# A helical minibinder against a Sphingobacterium outer membrane protein

A single cysteine, the only one in the target sequence, lay in a loop at the binding site, among glycine, proline and largely nonpolar strands. The target was an outer membrane protein beta-barrel domain-containing protein from Sphingobacterium, possibly just one domain of it. The binder was a helical miniprotein of 76 residues.

Target sequence: MTATTVRAQHKKFSAQAFDGIIVGGYADNGAYINCTGPAMKYTTQKWNLTLGFLPSIKIKEDPSVVKNATFTPTLGFGATLTIFKHLALQVPAFYIPKTNVDNGRWTLGIGLGYKI

Starting binder: SMKEELEDIIDFGNELLAQIEKDIKYLDKAIKKMEKAGMQGTLLYNFHVTRFTSDKVIYPALKAIVKKLEKILAQM

Predicted complex (target, then binder):
Amino acid sequence: MTATTVRAQHKKFSAQAFDGIIVGGYADNGAYINCTGPAMKYTTQKWNLTLGFLPSIKIKEDPSVVKNATFTPTLGFGATLTIFKHLALQVPAFYIPKTNVDNGRWTLGIGLGYKI
Amino acid sequence: SMKEELEDIIDFGNELLAQIEKDIKYLDKAIKKMEKAGMQGTLLYNFHVTRFTSDKVIYPALKAIVKKLEKILAQM
Repeated sequence: MTATTVRAQHKKFSAQAFDGIIVGGYADNGAYINCTGPAMKYTTQKWNLTLGFLPSIKIKEDPSVVKNATFTPTLGFGATLTIFKHLALQVPAFYIPKTNVDNGRWTLGIGLGYKI
Repeated sequence: SMKEELEDIIDFGNELLAQIEKDIKYLDKAIKKMEKAGMQGTLLYNFHVTRFTSDKVIYPALKAIVKKLEKILAQM
């Protein structure tokens, strides 16, 4: 019973461009997948959190016209929480470009992933 | 202090730039190998290209921001 003083000075923030996390989820009426992206990572003993860019592929299916699954690249931004060393939860935000009638806006998704 | 806070922000920015640069170099090589193997149009290929394109946009923007912060620091 010796380590009662756990006041260790840690630099808990780090930069990451790829963290070995694969995420799939739902956003903007479609499926998405990413492996996170350039981010700030906050790490603790039990979990870590990344906040950053989420280069993603959206997967759309059009039941009226059979083309192969359409892989639409998009750039998101959001948070990815890793717990139990492997389970990832993600909340991405994707930008919907403006139209003739509407200004552009952000939409949110939700995803579940795995850190290798 | 404010000077120390700015220095910490600049150090983080330079660390992130280094990580993005490494990712760009890896992706450039990986994409070229996939193109030689005729993998254009696959999900794996598109995944790599999406990462590469995003990194190539983010890097110069972040670098410009860090340079401006370095100029501000030099005035302090």

All structures, and whether each change helped or hurt binding, were predicted by computation and not verified by measurement. Each mutant was built from and compared with the reference, the best design up to that point. Substitutions were always in the binder and were carried forward only when a mutant became the reference.

## 1. Position 51

The first mutant changed arginine 51 to alanine in helix 2, where the arginine lay against target Phe18 and Cys35. This was computed to be unfavorable, and no reliable binding pose emerged. Alanine probably could not span the gap to these loop residues.

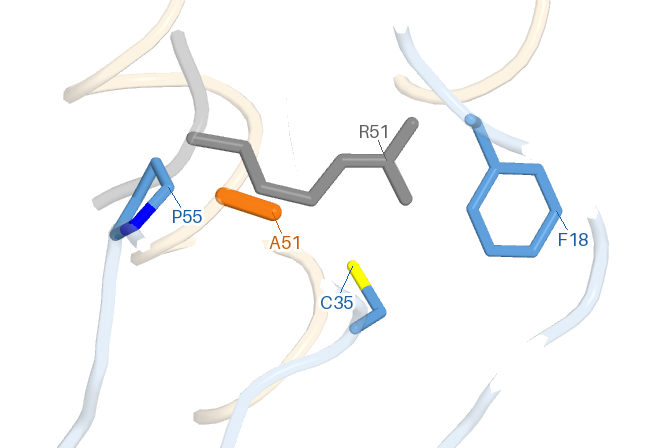
Arginine 51 to alanine near target Phe18, Cys35 and Pro55, with the old side chain gray, the new one orange and target residues blue. Dashes in these pictures mark polar contacts in a single prediction; the discussion ignores those that don't recur across predictions.

## 2. Position 42

Threonine 42, a helix 2 residue without lasting target contacts, was changed to methionine. The substitution was computed to be unfavorable and left the binder's placement uncertain. The contacts offered no explanation, although a long, flexible side chain may have fitted poorly.

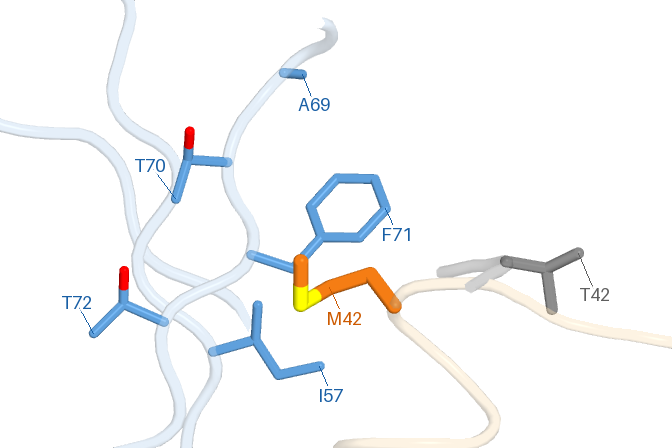
Threonine 42 to methionine, overlaid on the earlier pose near target Ile57 and Phe71.

## 3. Positions 12 and 15

Helix 1 received two substitutions, phenylalanine 12 to tryptophan and glutamate 15 to leucine. Phe12 had rested on target Ser14, Ala15 and Met40, and Glu15 on Ala15. The pair was computed to be unfavorable, with no dependable pose. The larger ring may have crowded the strands, but the leucine could equally have been responsible.

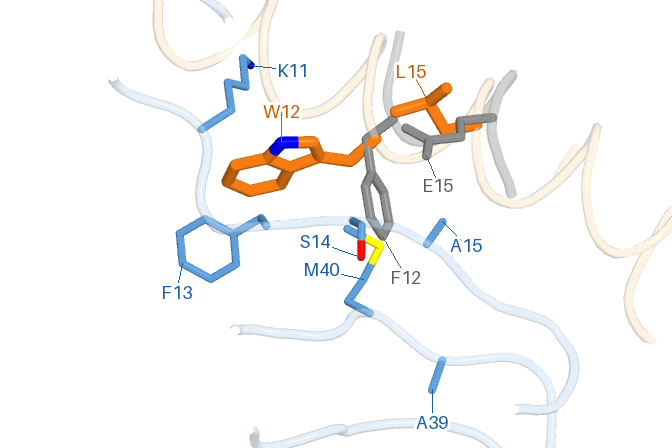
Phenylalanine 12 to tryptophan and glutamate 15 to leucine near target Ser14, Ala15 and Met40.

## 4. Positions 46 and 54

This mutant combined asparagine 46 to leucine with serine 54 to histidine. In helix 2, Asn46 had touched target Phe71 and Ser54 had touched target Pro55. The combination was computed to be favorable and became the reference.

The binder shifted. Leu46 settled against target Ile33, Asn34, Cys35 and Ile57, while His54 met Pro38. Binder Tyr26, Thr42 and Tyr45 gained contacts with target Phe18, Phe71 and Ile57, respectively. Binder Leu43 left target Phe71, and binder Phe47 left Asn34 and Ile57. Burying leucine among isoleucines plausibly helped, though its share could not be separated from that of histidine.

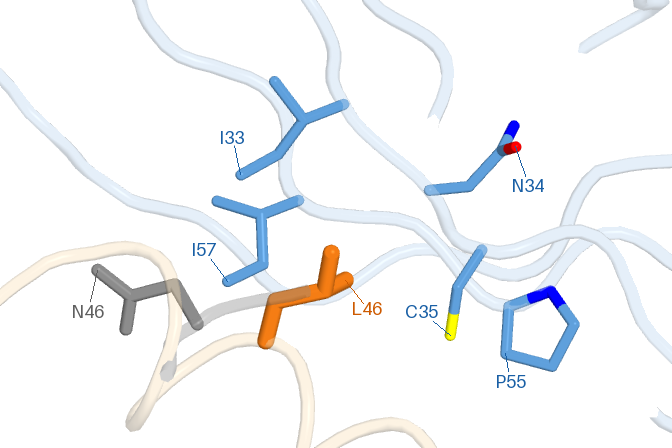
Asparagine 46 to leucine near target Ile33, Asn34, Cys35 and Ile57, with the old binder overlaid on the new pose.

## 5. Positions 1 and 58

Serine 1 to phenylalanine was paired with isoleucine 58 to valine. The terminal serine had no regular partner, whereas Ile58 in helix 2 lay on target Pro38 and Phe53. The result was computed to be strongly unfavorable, and the pose became unreliable. Shortening Ile58 may have loosened this nonpolar contact, though the new phenylalanine could also have interfered.

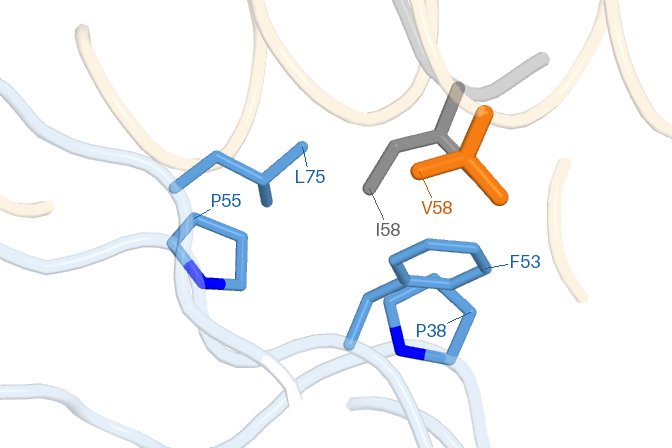
Isoleucine 58 to valine near target Pro38 and Phe53.

## 6. Positions 1, 49 and 53

The substitutions were serine 1 to tyrosine, valine 49 to tyrosine and threonine 53 to valine. Ser1 was outside the interface; in helix 2, Val49 touched target Ile57 and Pro73, and Thr53 touched Pro55. Together they were computed to be strongly unfavorable, yielding no credible pose. One possible cause was a bulky ring forced into space that suited valine.

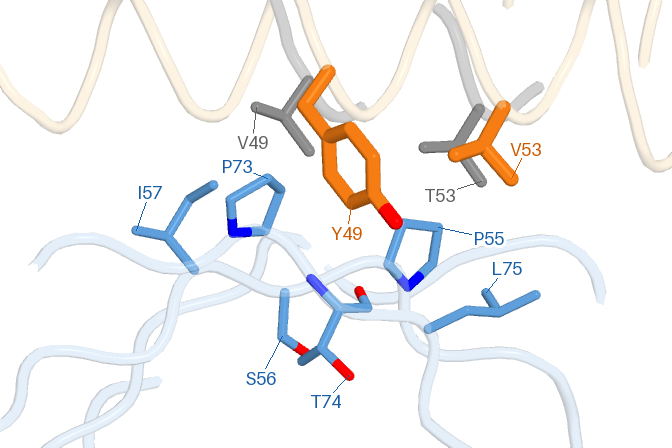
Valine 49 to tyrosine and threonine 53 to valine near target Pro55, Ile57 and Pro73.

## 7. Position 26

Tyrosine 26, which leaned from helix 1 onto target Phe18, was changed to glutamate. The effect was computed to be roughly neutral, so the reference stayed. Glu26 found no stable partner, but binder Leu27 now reached Phe18. The aromatic contact appeared dispensable.

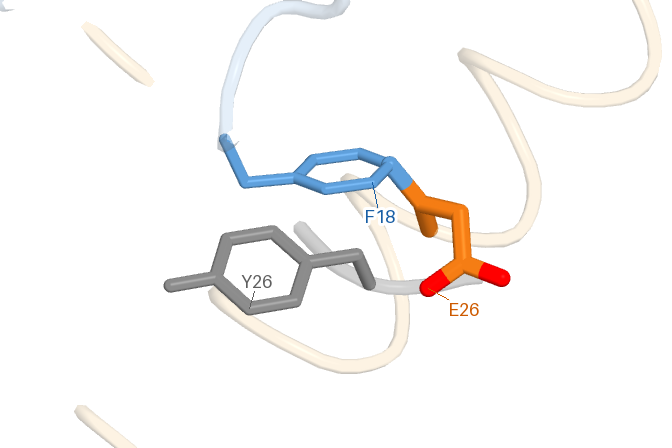
Tyrosine 26 to glutamate beside target Phe18.

## 8. Positions 16, 20 and 46

This mutant joined leucine 16 to valine, isoleucine 20 to threonine and leucine 46 to isoleucine. Leu16 had covered target Ala15 and Pro38, Ile20 had touched Pro38, and Leu46 had met Ile33, Asn34, Cys35 and Ile57. The set was computed to be strongly unfavorable, and no pose could be trusted. Smaller side chains around Pro38 and altered branching at position 46 may each have weakened the packing.

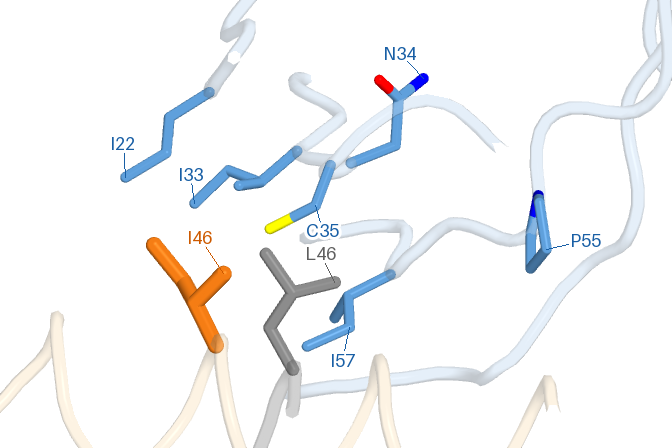
Leucine 46 to isoleucine near target Ile33, Asn34, Cys35 and Ile57.

## 9. Positions 4, 23 and 50

Glutamate 4 to aspartate accompanied aspartate 23 to glutamate and threonine 50 to isoleucine. Glu4 had no consistent contact. Asp23 touched target Ala17 and Phe18 and hydrogen-bonded to the Phe18 backbone, while Thr50 lay against target Cys35. The mutant was computed to be strongly unfavorable and lacked a well-defined pose. Extra length at position 23 or bulk at 50 may have crowded the loops.

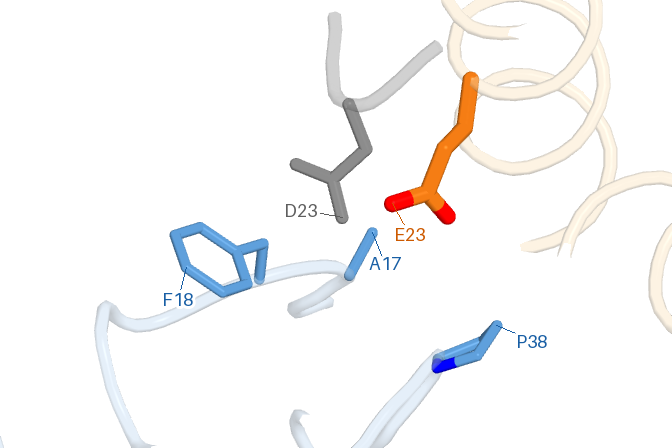
Aspartate 23 to glutamate near target Ala17 and Phe18.

## 10. Position 19

In helix 1, glutamine 19, which only grazed target Ala15 and Ala17, was changed to glutamate. Computed to be favorable, the substitution entered the reference. Glu19 sat more firmly on Ala15. No salt bridge appeared, so the gain may have come from closer packing; any role for the charge remained unclear.

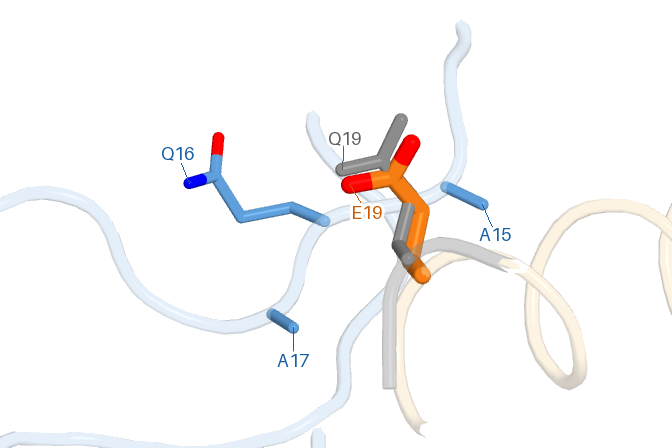
Glutamine 19 to glutamate near target Ala15, Gln16 and Ala17.

## 11. Positions 19 and 46

Glutamate 19 to leucine was combined with leucine 46 to serine. Glu19 had touched target Ala15, and Leu46 the patch around target Ile33 and Ile57. The pair was computed to be strongly unfavorable, with the binder's position unresolved. A small, polar serine probably left that patch uncovered, although the loss of glutamate may have contributed.

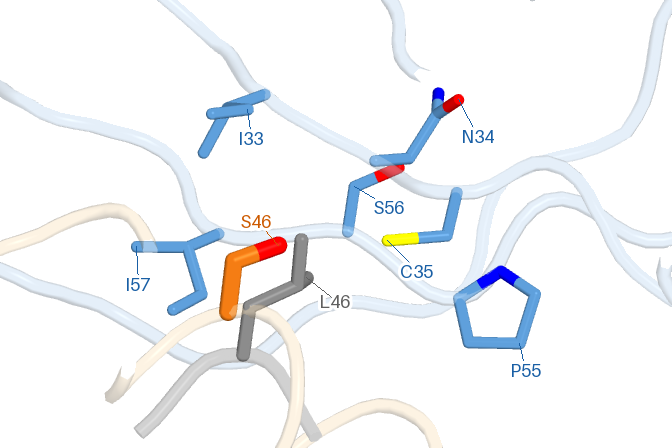
Leucine 46 to serine near target Ile33, Asn34, Cys35 and Ile57.

## 12. Positions 16, 19 and 47

Here the substitutions were leucine 16 to aspartate, glutamate 19 to arginine and phenylalanine 47 to asparagine. Leu16 had contacted target Ala15 and Pro38, Glu19 had contacted Ala15, and Phe47 had only brushed Cys35. Their joint effect was computed to be strongly unfavorable, and no convincing pose remained. Burying a carboxylate against alanine and proline is costly, making Asp16 a plausible but unproven cause.

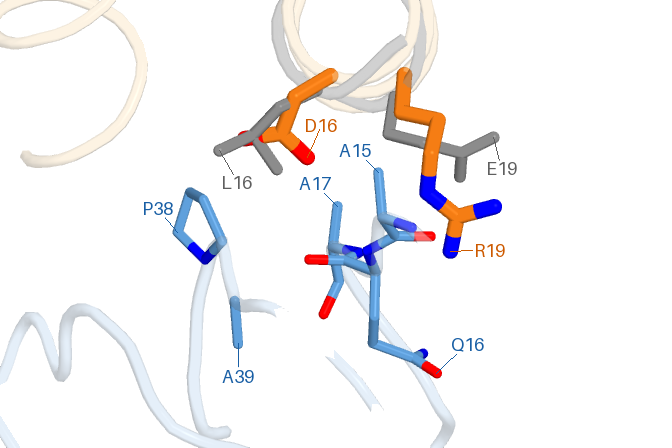
Leucine 16 to aspartate and glutamate 19 to arginine, overlaid on the earlier pose near target Ala15 and Pro38.

## 13. Positions 19, 20 and 45

The mutant carried glutamate 19 to lysine, isoleucine 20 to methionine and tyrosine 45 to phenylalanine. Glu19 had touched target Ala15, Ile20 had touched Pro38, and Tyr45 in helix 2 had spanned Ile57, Phe71 and Pro73. It was computed to be unfavorable.

All three new residues kept those partners, and Lys19 added a hydrogen bond to the Ala15 backbone, while binder Thr53 lost target Leu75. These small differences did not explain the result.

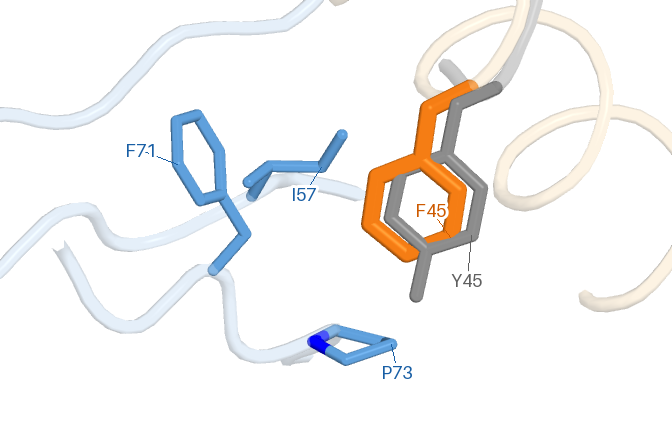
Tyrosine 45 to phenylalanine near target Ile57, Phe71 and Pro73.

## 14. Positions 5, 42 and 50

Glutamate 5 to isoleucine, threonine 42 to isoleucine and threonine 50 to aspartate were made together. Glu5 was off the interface, Thr42 touched target Phe71, and Thr50 touched target Cys35. The trio was computed to be favorable and formed the new reference.

Ile42 reached target Ile33 and Ile57 as well as Phe71. Asp50 stayed on Cys35, Ile5 made no lasting contact, and binder Thr53 lost target Leu75. The wider nonpolar contact of Ile42 was the likeliest benefit, though it was not isolated. Methionine had been tried there before the pose shifted, so the two were not directly comparable.

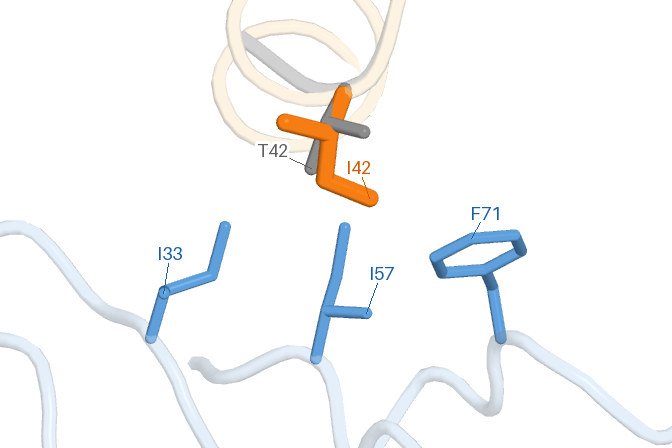
Threonine 42 to isoleucine near target Ile33, Ile57 and Phe71.

## 15. Position 26

Tyrosine 26, still against target Phe18, was changed to leucine. This was computed to be essentially neutral and was not retained. Leu26 made no persistent contact. As with glutamate, the result suggested that this ring contributed little.

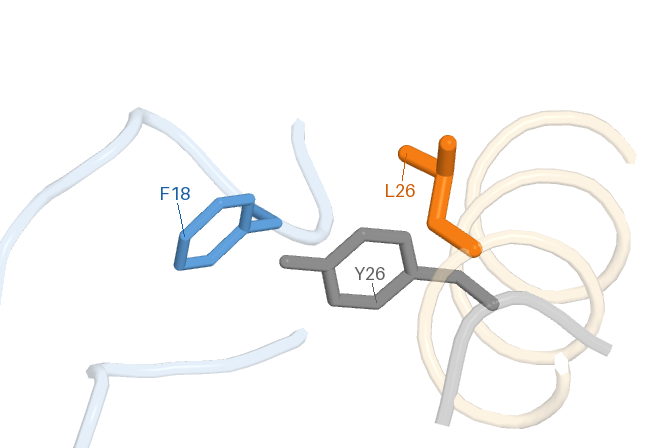
Tyrosine 26 to leucine beside target Phe18.

## 16. Position 45

Tyrosine 45, lying across target Ile57, Phe71 and Pro73, was changed to isoleucine. On its own, this was computed to be strongly unfavorable. Ile45 kept Ile57 and Phe71 but missed Pro73. Farther away, binder Glu19 lost target Gln16, and binder Asp50 lost Cys35. The broad tyrosine side chain may have seated the binder in a way that a compact, branched one could not.

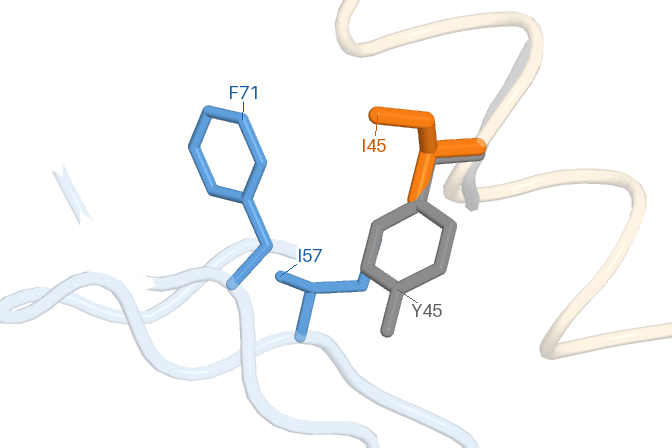
Tyrosine 45 to isoleucine near target Ile57 and Phe71, with the old binder overlaid on the new pose.

## 17. Positions 12, 19 and 46

Phenylalanine 12 to leucine was joined by glutamate 19 to aspartate and leucine 46 to methionine. Phe12 had met target Ser14, Ala15 and Met40; Glu19, Ala15 and Gln16; and Leu46, Ile33, Asn34, Cys35 and Ile57. The combination was computed to be strongly unfavorable, leaving the pose in doubt. Although each substitution was conservative, reshaping both helices' contacts at once may have spoiled the fit.

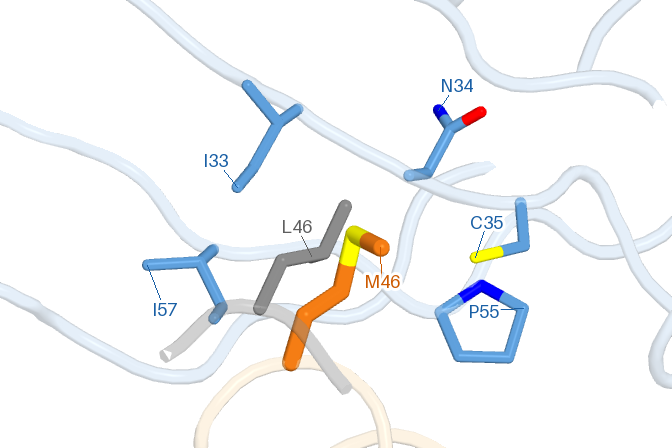
Leucine 46 to methionine near target Ile33, Asn34, Cys35 and Ile57.

## 18. Position 23

Aspartate 23, in helix 1 against target Ala17 and Phe18, was changed to asparagine. The substitution was computed to be favorable and joined the reference. Asn23 kept both partners, while binder Phe47 lost target Cys35. A neutral amide of similar size was probably easier to bury beside this nonpolar loop than a carboxylate.

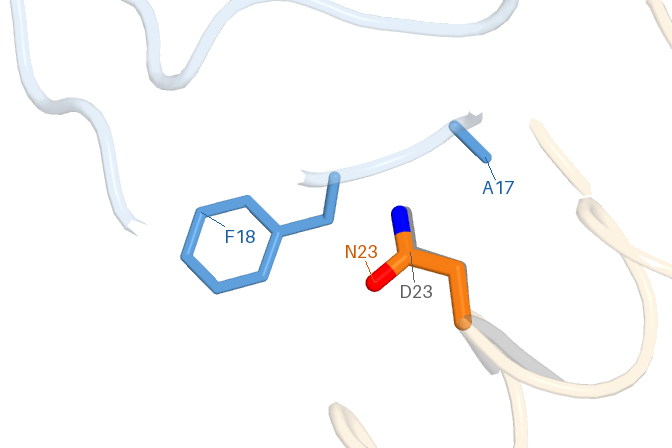
Aspartate 23 to asparagine near target Ala17 and Phe18.

## 19. Position 60

Proline 60, in helix 2 and without a regular target partner, was changed to lysine. This was computed to be unfavorable. Lys60 also stayed clear of the target, but target Cys35 gained binder Leu46 and Phe47 and lost Asp50. Removing proline may have altered the helix's shape and so acted at a distance.

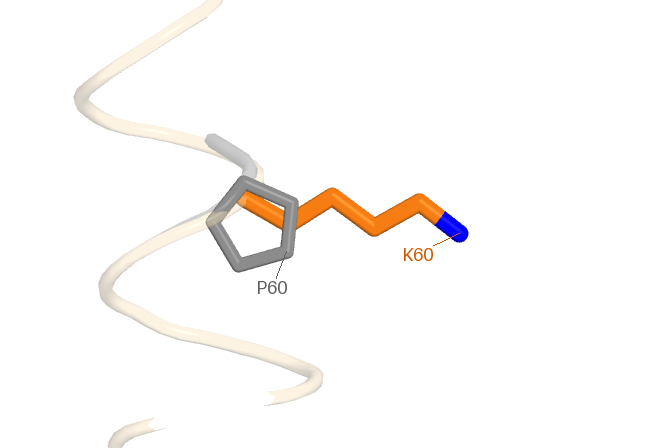
Proline 60 to lysine, with no target residue close enough to be drawn.

## The resulting design

Mutant 18 was the best design, computed to be much more favorable than the start, with a confidently predicted interface. It had acquired Ile5, Glu19, Asn23, Ile42, Leu46, Asp50 and His54.

Final binder: SMKEILEDIIDFGNELLAEIEKNIKYLDKAIKKMEKAGMQGILLYLFHVDRFTHDKVIYPALKAIVKKLEKILAQM

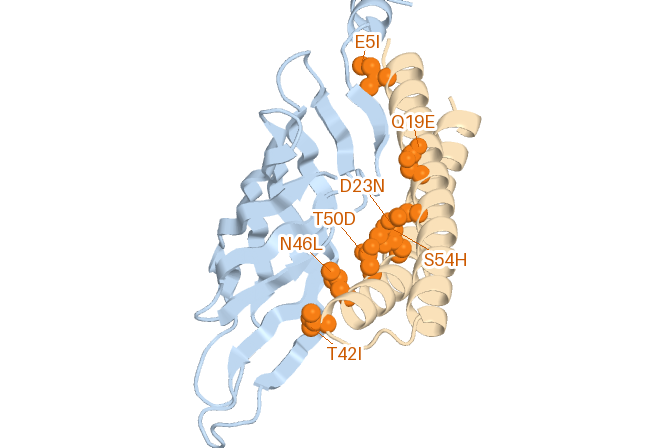
The final complex, with the target pale blue, the binder pale orange and side chains that differ from the start as orange spheres.

## What the predictions favored

The predictions favored a largely nonpolar helix 2 face over target Ile33, Ile57, Phe71 and Pro73, made of isoleucine at 42, tyrosine at 45, leucine at 46 and valine at 49. The evidence was most direct for Tyr45. Farther along, binder Asp50 met target Cys35, Thr53 met Pro55, and His54 and Ile58 met Pro38, with Ile58 also on Phe53. These residues were varied only alongside others.

On helix 1, the favored design covered target Ala15, Pro38 and Met40 with nonpolar Phe12, Leu16 and Ile20, while Glu15 hydrogen-bonded to the Ala15 backbone. Single substitutions supported glutamate over glutamine at 19 and neutral asparagine over aspartate at 23. Position 26 tolerated both charged and aliphatic replacements.

The predictions argued against isoleucine at 45, lysine in place of Pro60 and, in the starting pose, alanine at 51 or methionine at 42. With less certainty, they also disfavored shrinking, enlarging or adding polarity to the packed residues at 12, 16, 20, 46, 49 and 58, where even conservative substitutions appeared only in unfavorable mutants.